# A nanobody against a DUF86 domain-containing protein

The nanobody covered a mostly helical surface of its target, a DUF86 domain-containing protein from Methanomicrobiales. Acidic side chains lined much of this surface, beside a patch of leucine, isoleucine and methionine and a neighbouring loop. All structures and effects on binding described here came from computation, not measurement.

Target sequence: MNSRDVAYLKHILEAISYIEDFSEKIGSADELKSHPLERAGIERMLTIIGEAAKNISPDMRKEFSNLPWREITGMRDKIMHHYFGVDYEAVYETVIHDIPELKKEIAGILKELEK

Starting nanobody: QVQLVESGGGLVQAGGSLRLSCAASGNISSIGAMGWYRQTPGSQRELVATIGYGFNGGAGNTNYVDSVKGRFTISGDNAKNTVYLQMSSLKPEDTAVYYCNLRPLFAAFGFGDNYWGQGTQVTVSS

Modelled complex:
């Protein structure tokens, strides 16, 4: 077992918990647009998720190939080049649709690795 | 390279029903969500309903604009990359061009553009 892989998986879950905190009282894209600090926090945590995923070994990614590793690992490069191009609707939709699925899958991987 | 084909629009009397469908084809890598937006002349395009696609084909979360809750139902067929909007108790203010949308997984990060259909007209008469 690669212990660095476990550490990066835990970093992803931690970043997700921050996203959940930042989005706790945001119920629409319009509310996200009007909460710039929470929005910036969400965007930063999404970057951190991409960075951590990029450092997970190819062997781990192959073992859990049901996750969309290409999309997850690519987040860092894409986010760092967007300043005024962020679509608040897309950010909100990602938080409510994509992040819960990622949380479930990463937690499942960690549970499997506890053996 | 992704194409969205809408169908099911038309003219209907107030109180009536319509069912919109939209199928995605082409080189679709990973879908985060599909859904429907609408636009009237002189207004910005507004979200009507979206449904998440889940990583493993599970049921996704739904999101609706308040004005359609209880009247419209979004559903998806993940195996066919298809989304449906069942519209009931239609009102004249629902008259708009309805656009299918496909949002790639994690698109908020600038990873892939959203895809849009050409739109289908829904007209609700008194």

Residues are numbered sequentially along each chain, without an antibody numbering scheme. Each variant was built on the best design so far, the incumbent, and compared with it.

## The CDR1 edge

S30G was predicted to be better than the starting design. The binder's Ser30 had hydrogen-bonded to the target's Glu71, which glycine only grazed. The contacts did not explain the gain, though glycine may have allowed a more favorable loop conformation. S30G was carried forward.

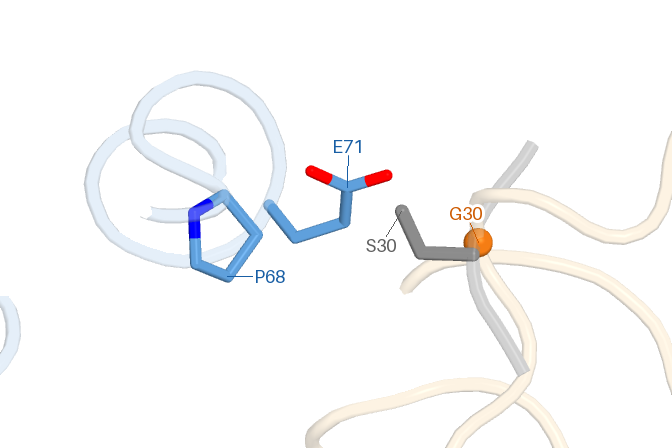
S30G beside the target's Pro68 and Glu71, with the old side chain gray, the new one orange and target residues blue. Dashes in these pictures mark polar contacts in a single prediction; the text follows the consensus of the predictions, so the two can differ.

## CDR3 and the surface around Met75

Predicted binding deteriorated after F109L. The CDR3 phenylalanine had rested against the target's Leu46, Met75 and Ile79, whereas leucine kept only Met75 of these and met Thr94. The pose shifted, and the binder's framework Tyr37 lost the target's Glu89. The smaller side chain probably could not span the hydrophobic patch.

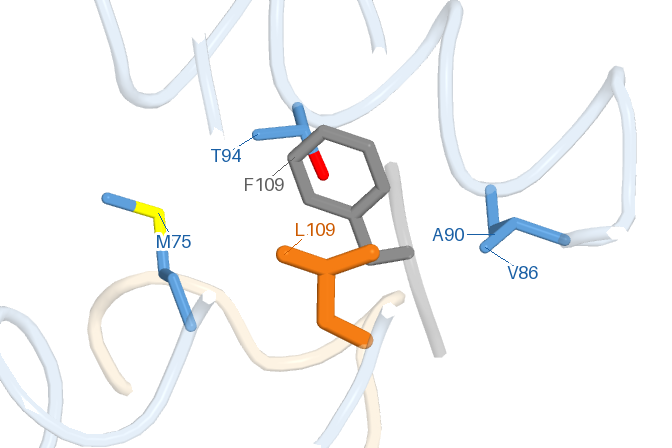
F109L near the target's Met75, Val86, Ala90 and Thr94, with the old binder overlaid on the new pose.

Against the incumbent, G52A+A107L+F111L was predicted to be a far poorer binder. In CDR2, position 52 lost its backbone hydrogen bond to the target's His97. In CDR3, Leu107 kept a backbone bond to the target's Thr94 and added contact with Ala90, while residue 111 left Arg70, Glu71 and Gly74 for His82. The pose shifted again, and no single mutation could be blamed.

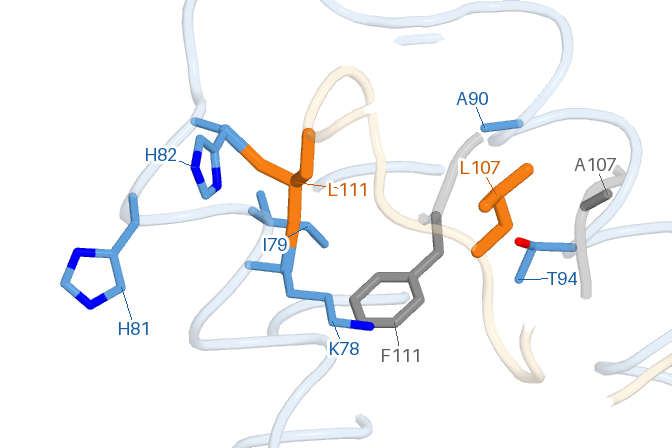
F111L and A107L among the target's Lys78, Ile79, His81, His82, Ala90 and Thr94, with the old binder overlaid on the new pose.

With F106L, the nanobody was expected to bind more weakly than the incumbent. Like the CDR3 phenylalanine, leucine lay against the target's Glu71, Ile72 and Asp98 and made a backbone hydrogen bond to Asp98. It also reached Met75, so the contacts offered little explanation. A broad, flat ring may simply have filled the site better.

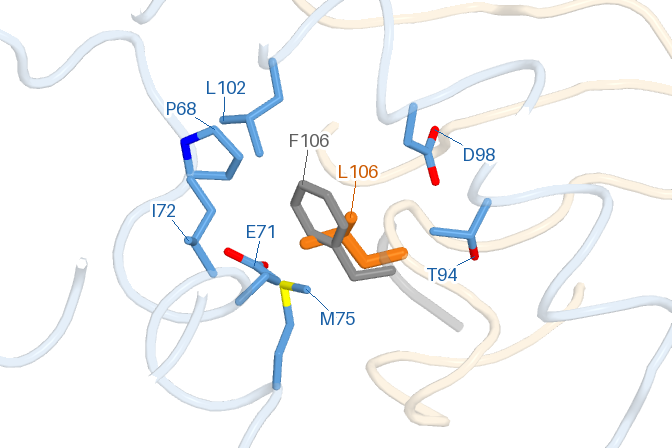
F106L amid the target's Pro68, Glu71, Ile72, Met75, Thr94, Asp98 and Leu102.

## The loop around Asp87

G110F+F111V+N114R came out better than the incumbent in the prediction. These CDR3 mutations all faced the target's loop. Phe110 brushed the target's Phe84 and Asp87, where glycine had held no lasting contact, and Val111 lay against Asp87 instead of the Glu71 region. Arg114, replacing an unengaged asparagine, formed a salt bridge with Asp87.

Elsewhere, the binder's Arg103 traded its salt bridge with the target's Glu93 for hydrogen bonds to Thr94 and the Glu93 backbone. Added positive charge plausibly suited this acidic surface, but no mutation was isolated. All three were carried forward.

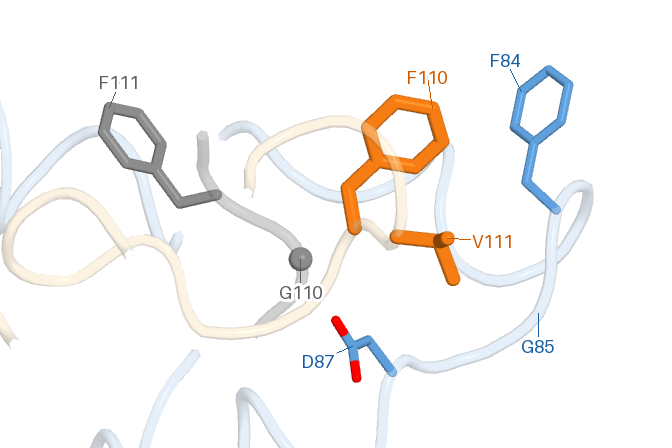
F111V and G110F by the target's Phe84, Gly85 and Asp87, with the old binder overlaid on the new pose.

## The central helix and its flanks

Modelled binding fell sharply after G52D+R103T. The binder's Gly52 had bonded through its backbone to the target's His97, while Arg103 had bonded to Glu93 and Thr94 and paired with Asp98. The variant could not be placed reliably, so its contacts were unknown. Adding an acid and removing a base probably both worked against the target's negative charge.

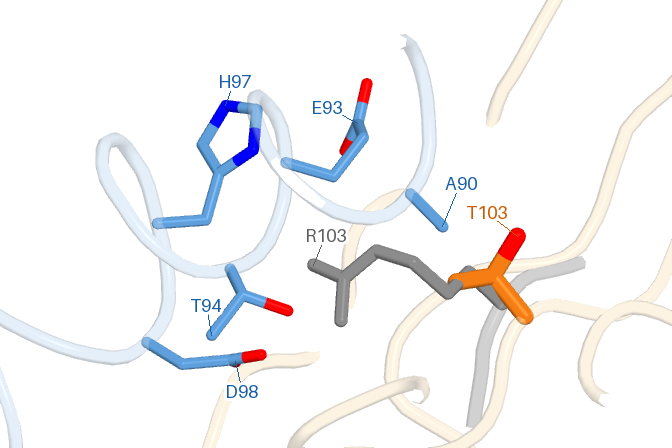
R103T with the target's Ala90, Glu93, Thr94, His97 and Asp98.

A107S was predicted to leave the nanobody a poorer binder. The CDR3 alanine had only skimmed the target's Ala90 and Thr94, whereas serine sat against Lys78. Next door, the binder's Ala108 lost its backbone hydrogen bond to the target's Val91. The loop may have rearranged at a cost that new contacts by the binder's Phe109 and Phe110 did not repay.

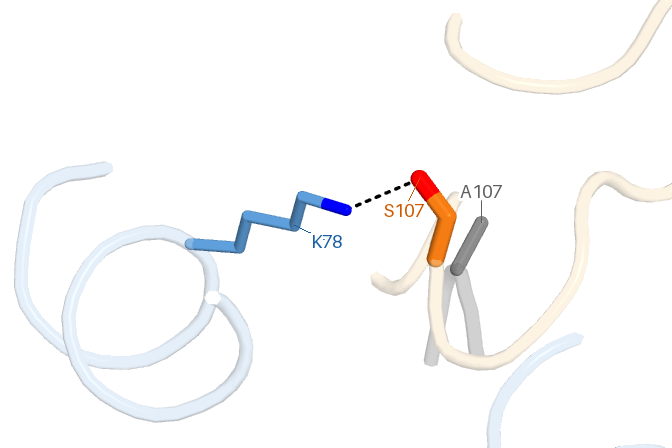
A107S beside the target's Lys78.

For G52A+R103L+A108Y, computed binding was much weaker than the incumbent's, and no dependable pose emerged. The mutations altered the binder glycine bonded to the target's His97, the arginine paired with Asp98, and the alanine lying against Thr94 and bonded to the Val91 backbone. Crowding by the methyl or the tyrosine ring, or loss of the charge, could each have contributed.

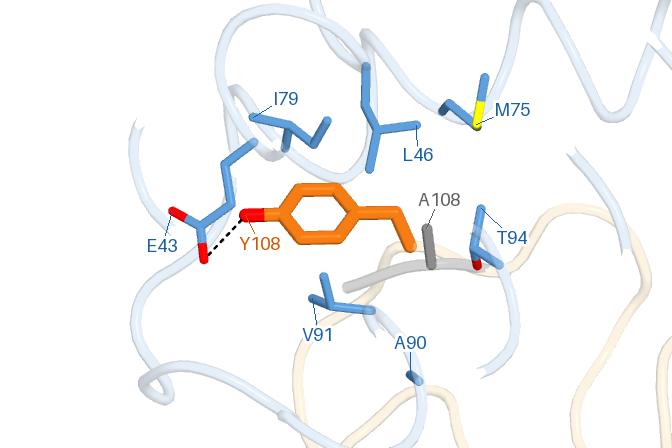
A108Y among the target's Glu43, Leu46, Met75, Ile79, Ala90, Val91 and Thr94.

S29I+L105F+F110M was predicted to be worse than the incumbent. In CDR1, Ile29 could not make serine's hydrogen bond to the target's Glu71. In CDR3, Phe105 kept the target's Pro68 but exchanged Asp98 for Glu71, and Met110, like the ring it replaced, touched the target only lightly. The lost bond or the bulk at 105 might have been responsible.

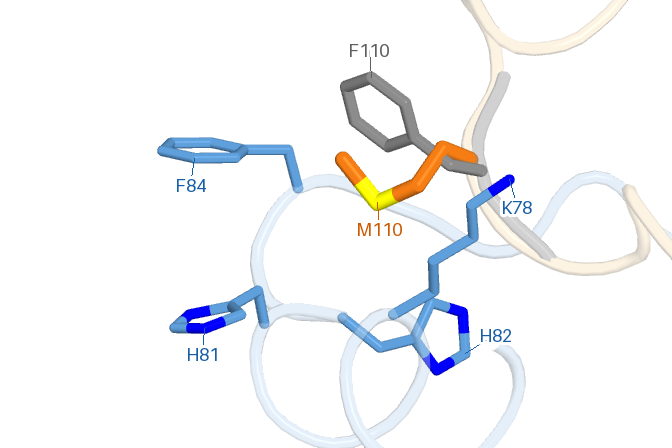
F110M near the target's Lys78, His81, His82 and Phe84.

Predicted binding deteriorated greatly after F55Y+N56G+F109Q. In CDR2, Tyr55 preserved phenylalanine's contacts and added hydrogen bonds to the target's backbone at Glu101 and Leu102, but Gly56 gave up asparagine's bond to Glu105. In CDR3, Gln109 lost the ring's contacts, including the target's Leu46 and Met75, and the backbone bond to Asp87. A polar amide seemed ill suited to that patch, consistent with F109L, although its share of the loss was unknown.

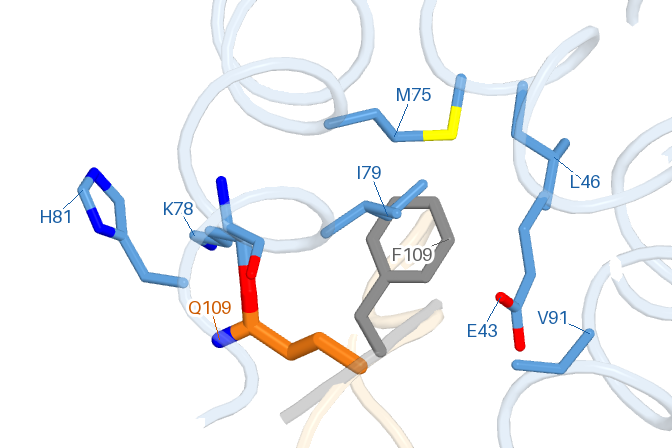
F109Q with the target's Glu43, Leu46, Met75, Lys78, Ile79, His81 and Val91.

Against the incumbent, A33S+L105V was expected to be a better binder. In CDR1, Ser33 kept alanine's contact with the target's His97 and added a hydrogen bond to Glu93. In CDR3, Val105 retained leucine's contacts with the target's Pro68 and Asp98 and also met Glu71. The binder's Asn56 gained a bond to the target's Asn66. Either the hydroxyl or the more compact side chain may have helped, and both were carried forward.

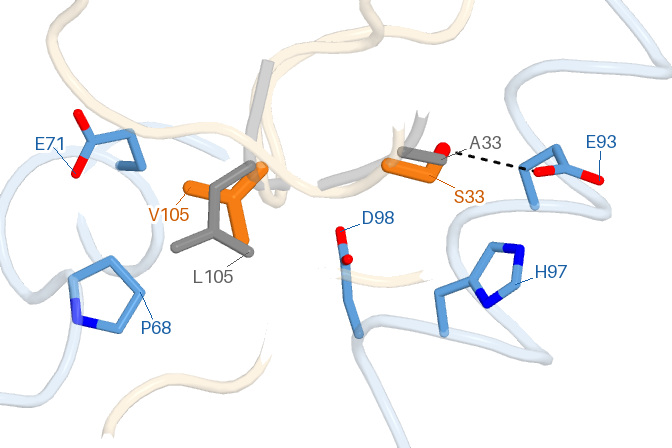
L105V and A33S with the target's Pro68, Glu71, Glu93, His97 and Asp98.

## The pocket by Ile72

With F106Y+F110Y, the nanobody was modelled to bind far more weakly than the incumbent. The binder's Tyr106 gained a hydrogen bond to the backbone of the target's Asp98 but lost phenylalanine's contacts with Thr94, Ile99 and Leu102. Tyr110 kept the target's His82 while losing Ile79 and Val86. One or both hydroxyls probably held their rings away from nonpolar surface.

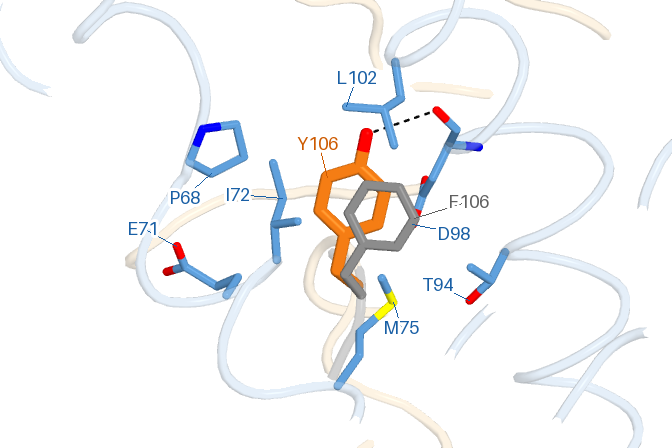
F106Y amid the target's Pro68, Glu71, Ile72, Met75, Thr94, Asp98 and Leu102.

S29F+N56D+F106G came out far worse than the incumbent in the prediction. The binder's Phe29 lost serine's bond to the target's Glu71. Asp56 gave up bonds to the target's Asn66 and Glu105, and although it paired with Lys104, it sat near the like charges of Glu101 and Glu105. Gly106 left the ring's pocket largely vacant and lost the backbone bond to Asp98. Any of these changes could have been costly.

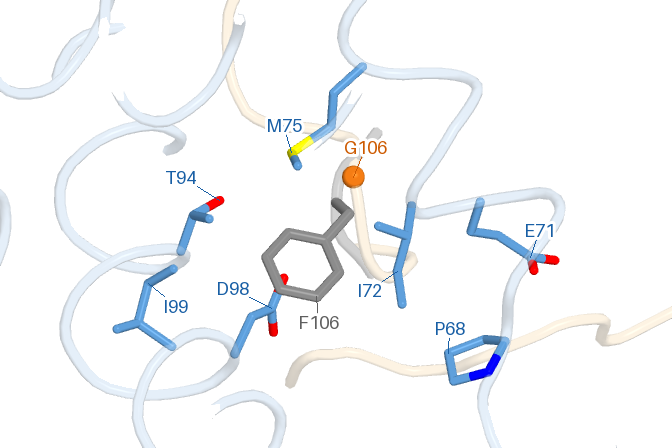
F106G with the target's Pro68, Glu71, Ile72, Met75, Thr94, Asp98 and Ile99.

## CDR2 and the surface around Glu101

Computed binding declined after I51F+F55S. The binder's residue 51 only grazed the target's His97, before and after. Ser55 hydrogen-bonded to the target's Glu101 and Glu105 but no longer covered Pro68 and Leu102, and the binder's Ser33 and Asn56 lost their respective bonds to Glu93 and Asn66. The polar contacts probably did not make up for the ring, though I51F may also have contributed.

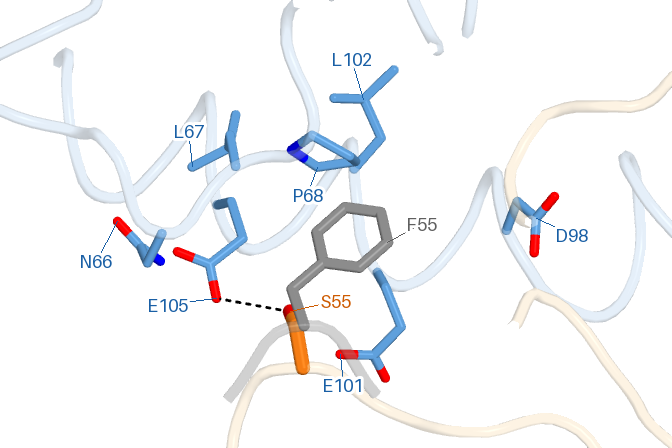
F55S near the target's Asn66, Leu67, Pro68, Asp98, Glu101, Leu102 and Glu105.

G54I was predicted to make a poorer binder than the incumbent. Isoleucine pressed against the target's Glu101, which glycine had only approached, but the binder's Asn56 lost its bonds to the target's Asn66 and Glu105. The branched side chain may have distorted CDR2.

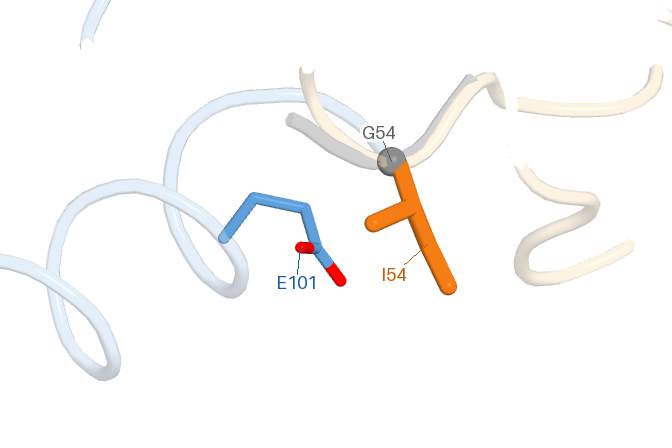
G54I beside the target's Glu101.

## The whole interface

The best design carried S30G+A33S+L105V+G110F+F111V+N114R. It was predicted to bind far better than the starting nanobody, and its interface was modelled with confidence.

Final nanobody: QVQLVESGGGLVQAGGSLRLSCAASGNISGIGSMGWYRQTPGSQRELVATIGYGFNGGAGNTNYVDSVKGRFTISGDNAKNTVYLQMSSLKPEDTAVYYCNLRPVFAAFFVGDRYWGQGTQVTVSS

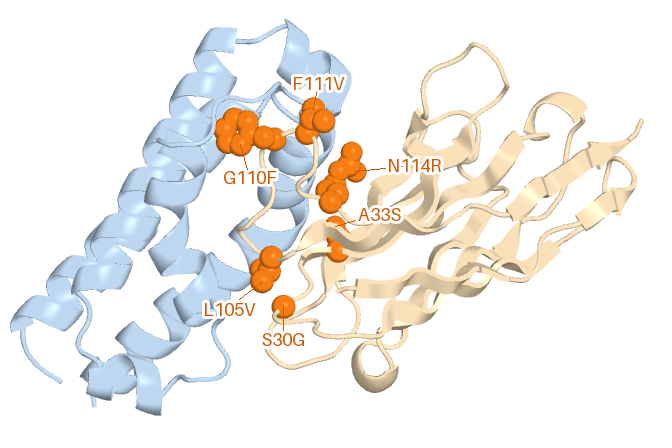
The final complex, with the target pale blue, the binder pale orange and side chains that differ from the start as orange spheres.

The predictions favored phenylalanine at binder positions 106, in the pocket by the target's Ile72, Met75 and Leu102, and 109, across Leu46, Met75 and Ile79. Leucine fell short at both. With less direct evidence, they also favored phenylalanine at 55, over the target's Pro68 and Leu102, and at 110, against Ile79 and Val86.

Around these rings, the favored design met the target's acids with bases and hydrogen-bond donors: Arg103 for Asp98, Arg114 for Asp87, Ser29 for Glu71, Ser33 for Glu93 and Asn56 for Glu105. It had glycine at 30, 52 and 54, alanine at 107 and 108, and valine at 105 and 111. The predictions argued against shrinking the rings or making them polar, adding bulk at the CDR2 glycines, removing Arg103, or placing acids in CDR2, although much of that evidence came from combined mutations.